Engineer: An arginine stands out on the target helix, beside a patch of hydrophobic side chains. The protein is SpoIIAA-like, from Flavobacteriaceae, and the design is a 66-residue minibinder.

Target: MSCKALNSYLEPQIIKHYNLKIGDFYFFENFVLIEYAENAHISLLVLKTIMRVSKIFFPNSKPFGLIINKIHSFSTVPSDAFKLENELPNLVATAVVTWDSALSINFDLENHFFKKINRRLFPDIKTAETWIQAEVNAAKI

Starting binder: LIDVSKVIKDPVKRKAAEDYVAKALAKGYSDDQIDQFVALTAEVVKKQPDADVDVIRGIYILFFKN

Predicted starting complex, target first:
Amino acid sequence: MSCKALNSYLEPQIIKHYNLKIGDFYFFENFVLIEYAENAHISLLVLKTIMRVSKIFFPNSKPFGLIINKIHSFSTVPSDAFKLENELPNLVATAVVTWDSALSINFDLENHFFKKINRRLFPDIKTAETWIQAEVNAAKI
Amino acid sequence: LIDVSKVIKDPVKRKAAEDYVAKALAKGYSDDQIDQFVALTAEVVKKQPDADVDVIRGIYILFFKN
């Protein structure tokens, strides 16, 4: 069920790929897709650094989306993710892709703390990307 | 290896990047990985001159910390 972005229909659309210790980062025209590495710990500094790198591709005037493809187990502090996503004025939507229904319970708990953030759970990359593109296009008014 | 002094002109950020390159070399990371670290760091520094020097530590962590 889970699919990597690299071997998906998205592969020809990748503008830039960073294969990093912390995970794989794929930049597209309207979104960034992140596949964190197994057992990665995603600290506040890591999140802030990702924000800085993302601004190279998505200046503050360009709306964009985030796809987290949860193909591995990783840890983050939910309040850190909330802070980052709320402090990016041009991040308009976050899609989380997971194949494991048990993970949906944790997602609902996290979303309770992130009421200001447009976040949704998806079973696959294709449905997530479709929603992200719609949200980004709506923001370009 | 990319020469850091040719791509990062801010002396404080250049020194920080050079120190992290030395650390990555001492840990045995490949020249290719270190060059990618330097290239991304240089682009961030060039496009975001107001970024705190701590951004360089963040980029090092993205590349090399497990």
């Amino acid at each position: 069920m889970s699919c990597k972005a690299l071997n998906s229909y998205l592969e020809p659309q990748i503008i830039k790929h960073y294969n990093l210790k912390i995970g794989d980062f794929y930049f597209f025209e309207n979104f960034v897709l992140i596949e964190y590495a197994e057992n990665a710990h995603i600290s506040l500094l890591v999140l802030k650094t990702i924000m800085r790198v993302s601004k190279i591709f998505f200046p503050n005037s360009k709306p964009f989306g985030l796809i987290i493809n949860k193909i591995h187990s990783f840890s983050t502090v939910p309040s850190d993710a909330f802070k980052l996503e709320n402090e990016l004025p041009n991040l308009v939507a976050t899609a989380v892709v997971t194949w494991d229904s048990a993970l949906s319970i944790n997602f609902d708990l996290e979303n309770h703390f992130f009421k200001k953030i447009n976040r949704r759970l998806f079973p696959d990359i294709k449905t997530a990307e479709t929603w992200i593109q719609a949200e980004v296009n709506a923001a370009k008014i | 290896l990319i020469d850091v002094s040719k791509v990062i002109k801010d002396p404080v950020k250049r020194k920080a990047a050079e120190d992290y390159v030395a650390k990555a070399l001492a840990k045995g990371y490949s020249d290719d990985q270190i060059d990618q670290f330097v290239a991304l760091t240089a682009e961030v520094v060039k496009k975001q001159p107001d970024a705190d020097v701590d951004v360089i530590r963040g980029i090092y962590i993205l590349f090399f910390k497990n």

How do the two meet?

Analyst: That arginine is the target's R52, contacted by binder Q48, A51 and V55. The binder's second helix lies against target Y18, V53 and I56, while its third reaches from target L45 to L20, K21 and I22. Every structure and binding effect here is a prediction, presumably a sensible guess, and none is measured.

Engineer: What does V55I do in the binder's third helix?

Analyst: It outperforms the start in silico and becomes the incumbent. Valine rests on target R52, and isoleucine keeps that contact while reaching target T49, so the extra carbon probably fills a small gap. Binder F63 also gains a backbone hydrogen bond with target K21.

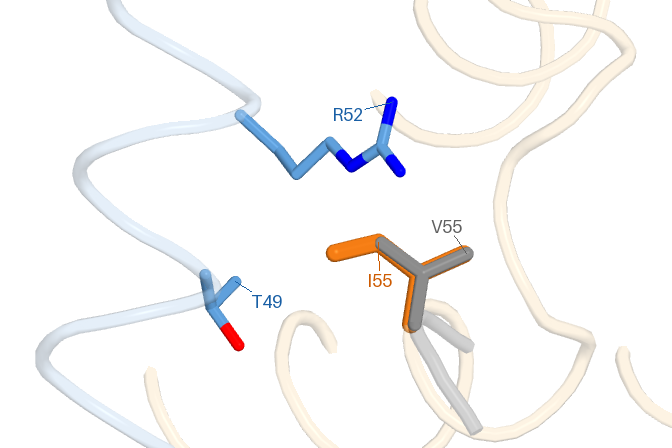
V55I beside target T49 and R52, with the old side chain gray, the new one orange and target residues blue. These views use one predicted model apiece and draw its polar contacts as dashes; the description keeps to bonds found in a majority of the models.

Engineer: And I59N, one turn along?

Analyst: Computed binding goes down sharply. Isoleucine sits against target T49, whereas asparagine only grazes T49 and V53. Binder D50 and A51 also lose their contacts with target R52. A polar amide seems a poor substitute for hydrocarbon here.

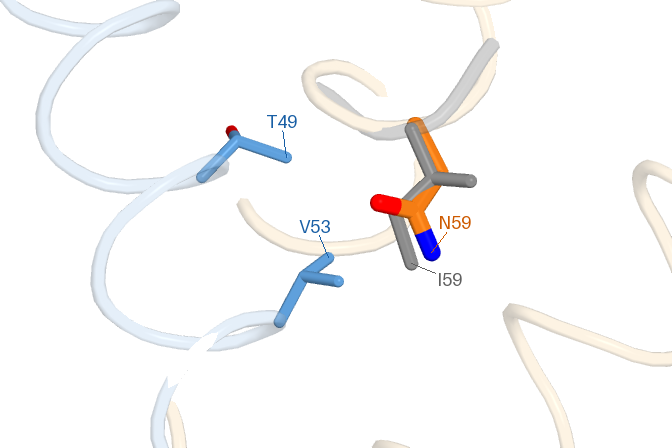
I59N with target T49 and V53.

Engineer: How does G58Y fare in the same helix?

Analyst: It underperforms badly in silico. Glycine just brushes target L45 and T49, and with tyrosine the binder cannot be placed reliably. The ring may lack room, though there are no dependable new contacts to confirm that.

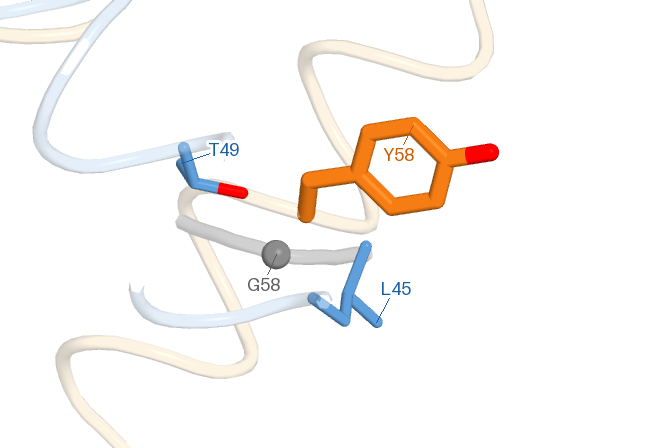
G58Y with target L45 and T49.

Engineer: What about A51K, in the loop before that helix?

Analyst: Computed binding drops a long way. Alanine nestles against target R52, but lysine finds no lasting contact. A long, positive side chain is plausibly unwelcome beside an arginine.

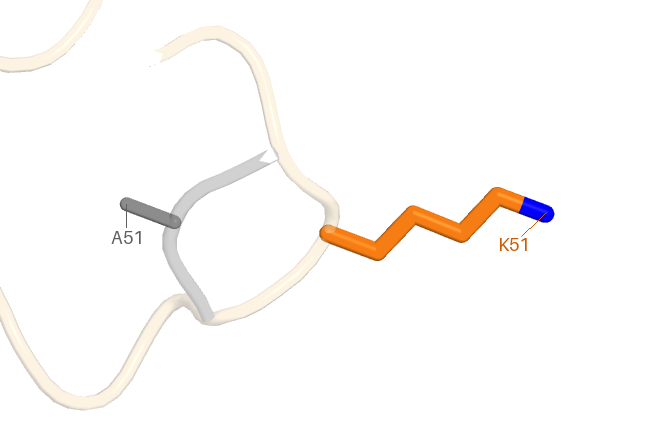
A51K, with the old binder laid onto the new pose and no target residue close enough to draw.

Engineer: And D54E, early in the third helix?

Analyst: Computed binding goes up, making V55I/D54E the incumbent. Aspartate hardly reaches target L45, while glutamate lies against it. The added methylene likely supplies reach at the same charge, although binder A51 slips off target R52 and binder I55 off target T49.

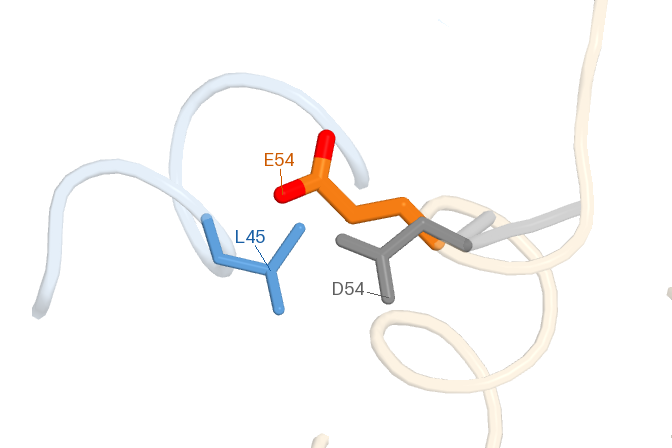
D54E with target L45.

Engineer: What happens with G58S?

Analyst: This candidate underperforms in silico by a wide margin. Serine presses on target T49, which glycine only skims. The binder gains hydrogen bonds to target N19 and K21, but loses D50's salt bridge to target R52 and the packing of E54 and I59. That suggests even a small side chain shifts how the binder sits.

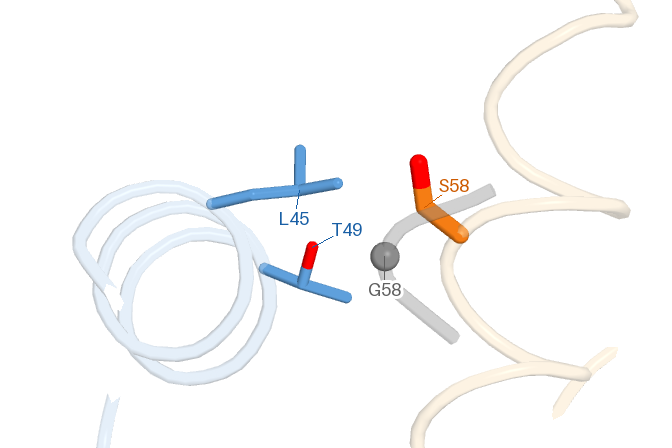
G58S with target L45 and T49.

Engineer: How about Q48N/K65G, in the loop after the second helix and at the binder's tail?

Analyst: The pair outperforms the incumbent in silico, and both edits carry forward. Asparagine keeps glutamine's hydrogen bonds to the side chain and backbone of target R52, and adds packing on target K55. Position 65 only grazes target K21 either way. Binder V44, K47 and A51 gain contacts with target V53, I56 and R52 respectively, while F63 loses its backbone hydrogen bond. The shorter amide may draw the loop closer, but neither edit can be credited alone.

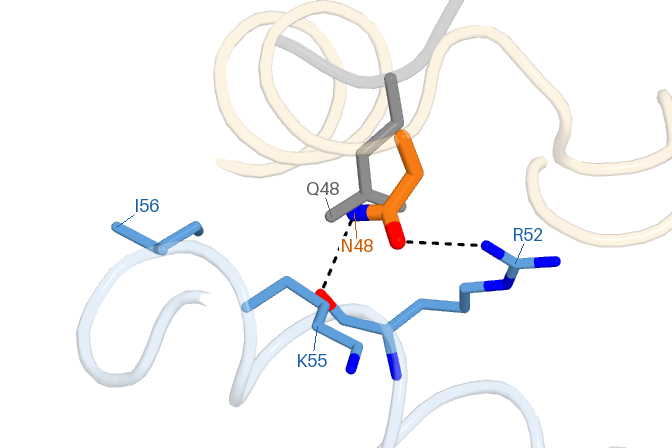
Q48N with target R52, K55 and I56.

Engineer: What does I55T/F64Y do in the third helix?

Analyst: Computed binding goes down. Threonine hydrogen-bonds to target R52 but gives up the contact with target T49 that isoleucine has in the incumbent. Binder N48 loses its bond to the R52 side chain, so one polar contact may simply displace another. Either ring at 64 scarcely meets target K21, and the two effects cannot be separated.

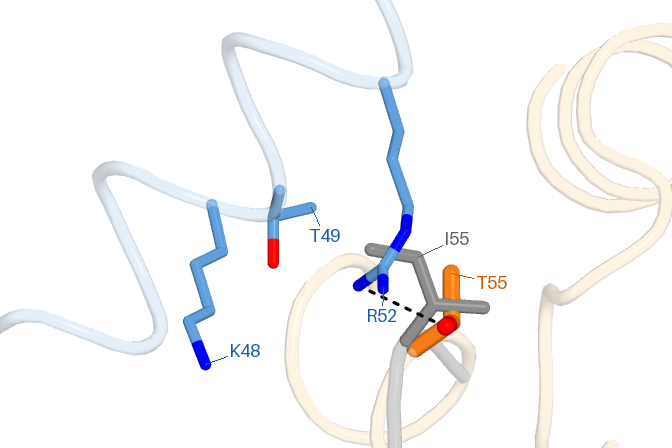
I55T with target K48, T49 and R52.

Engineer: And L25R, in the binder's first helix?

Analyst: Computed binding holds about level, so the incumbent stays. Neither leucine nor arginine keeps in contact with the target, which probably explains the indifference.

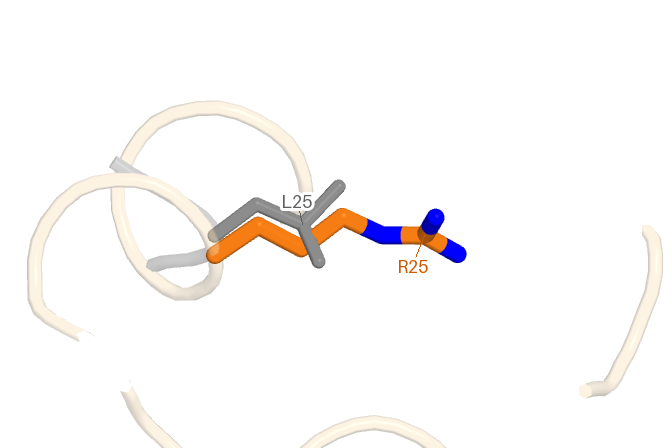
L25R, with no target residue close enough to draw.

Engineer: How does G58K compare?

Analyst: It heavily underperforms in silico. Lysine leans on target L45, which glycine barely meets, and binder Q33 and Q36 gain bonds to target N19. However, binder N48 loses both hydrogen bonds to target R52, and binder V44 leaves target V53. Accommodating the lysine seems to disturb the rest of the interface.

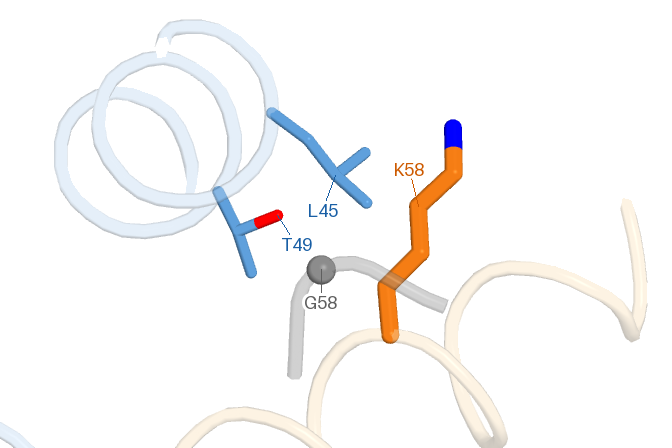
G58K with target L45 and T49.

Engineer: What about I55F?

Analyst: Computed binding falls steeply. Phenylalanine still touches target T49 and R52, but binder N48 loses its bond to the R52 side chain and its contact with target K55, and binder A51 comes off R52. The ring may be too bulky for the neighboring loop to stay seated.

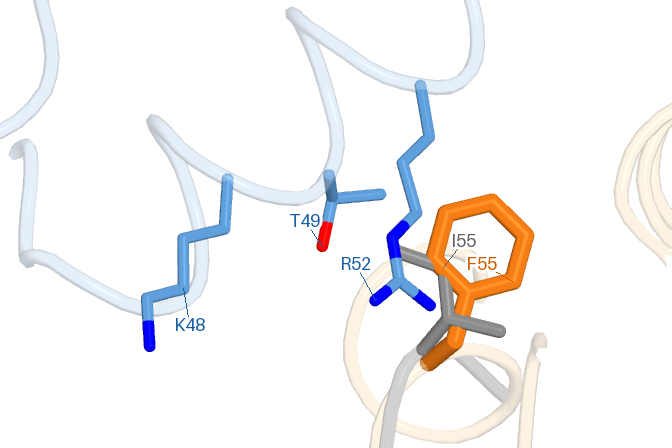
I55F with target K48, T49 and R52.

Engineer: And L62D/G65I, late in the third helix and in the tail?

Analyst: In silico, this candidate underperforms severely. The incumbent's L62 lies among target L20, I22 and T49, with backbone hydrogen bonds to target K21 and I22, while G65 hardly touches K21. The variant has no trustworthy placement. A charge in that hydrophobic patch is the likelier cause, though G65I could contribute.

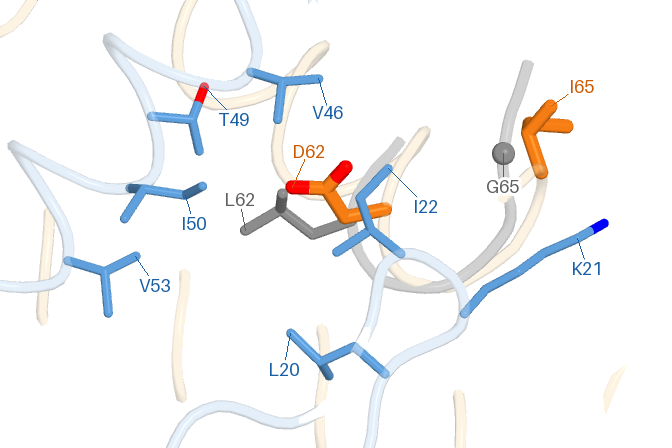
L62D/G65I laid onto the earlier design's pose, with target L20, K21, I22, V46, T49, I50 and V53.

Engineer: What does G58A give?

Analyst: A large drop in computed binding. The new methyl meets target T49, and binder N48 loses both hydrogen bonds to target R52. Binder V44 moves from target V53 to I56, and bonds to target N19 appear again. Since alanine, serine, lysine and tyrosine all fare poorly, the helices probably approach too closely here for a side chain.

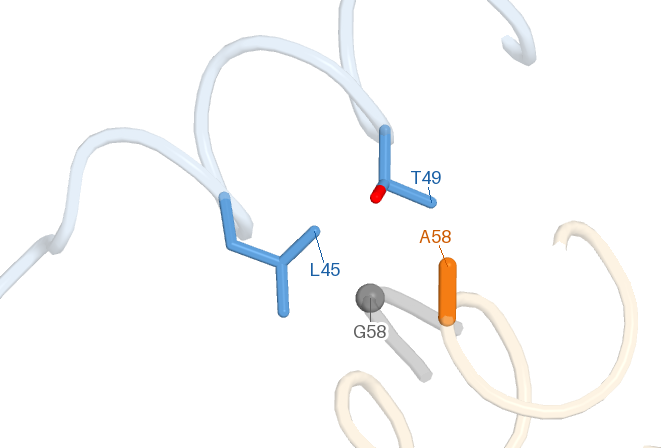
G58A with target L45 and T49.

Engineer: How about D50P/F63E, in the loop and the third helix?

Analyst: The pair underperforms in silico. Proline removes the salt bridge to target R52, and glutamate only skims target L20, where phenylalanine packs. Binder N48 and A51 each lose a contact with R52 too, though binder I55 gains target K48. Either edit could be responsible.

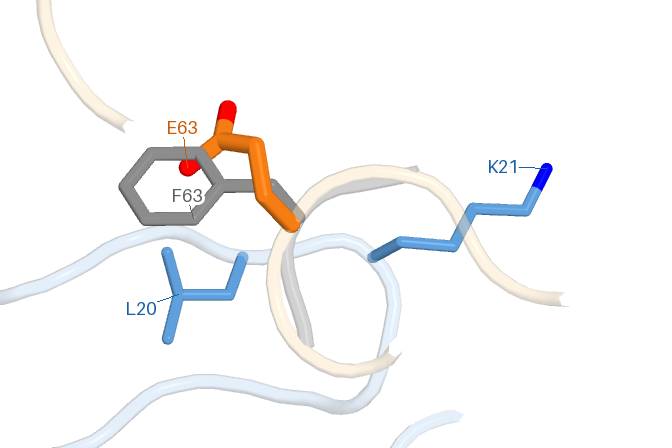
F63E with target L20 and K21.

Engineer: And F63I by itself?

Analyst: It roughly ties in silico, and the incumbent keeps F63. Isoleucine only brushes target L20 and K21, and binder I59 loses target T49. The ring's packing on L20 therefore looks dispensable, though the contacts do not explain why these losses cost so little.

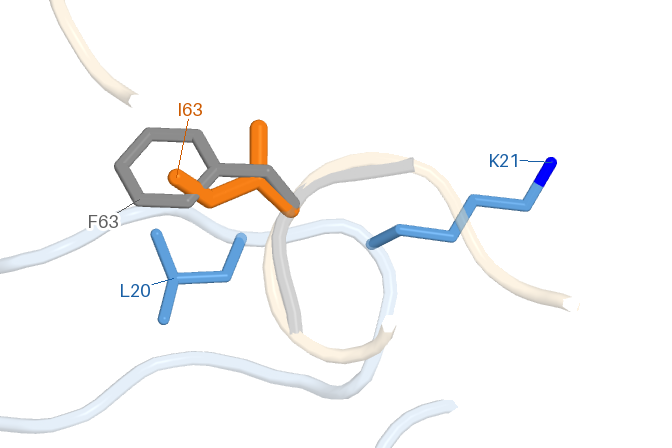
F63I with target L20 and K21.

Engineer: What happens with V44Q/E54Q, in the second and third helices?

Analyst: Computed binding goes far down. Q44 keeps valine's contact with target V53 and adds target I56, while Q54 leaves target L45 and barely reaches R52. Binder D50 and D52 gain polar contacts with target R52, but binder N48 loses its packing and its bond to that side chain. A polar group on a hydrophobic surface may hurt, as may the lost negative charge, and neither is isolated.

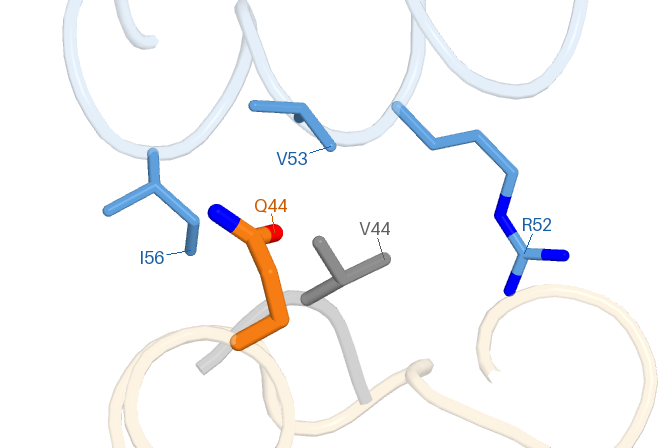
V44Q with target R52, V53 and I56.

Engineer: Which design comes out best overall?

Analyst: The incumbent, V55I/D54E/Q48N/K65G. It far outperforms the start in silico, with a confidently predicted interface.

Final binder: LIDVSKVIKDPVKRKAAEDYVAKALAKGYSDDQIDQFVALTAEVVKKNPDADVEIIRGIYILFFGN

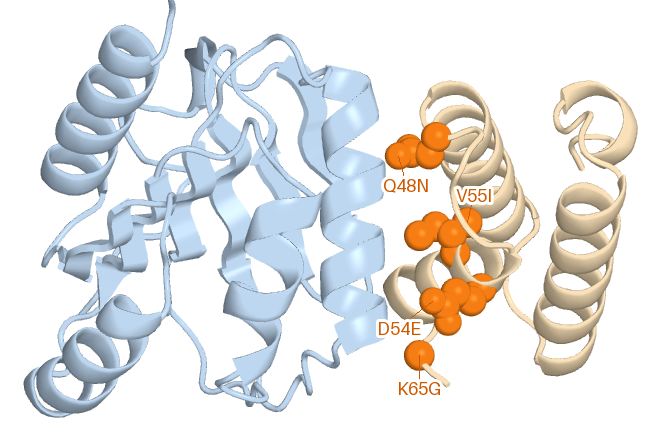
The whole final complex, with the target pale blue, the binder pale orange and side chains that differ from the start as orange spheres.

Engineer: So what does this target want from a binder?

Analyst: The predictions favor surrounding target R52 with a hydrogen-bonding amide at binder position 48, an acid at 50, a small alanine at 51 and a medium-sized hydrophobe, isoleucine, at 55. They favor glutamate at 54, reaching target L45, and glycine at 58. Hydrophobic binder residues L40, V44, I59 and L62 cover the surface formed by target Y18, L20, I22, T49 and V53, with L62's backbone also bonding to the target loop. Binder position 25 tolerates arginine, and 63 tolerates isoleucine.

They disfavor a side chain at 58, an aromatic ring at 55, lysine at 51 and asparagine at 59. Paired edits also caution against a charge at 62 or a polar group at 44. New contacts elsewhere are not expected to help when they cost the loop its hold on target R52.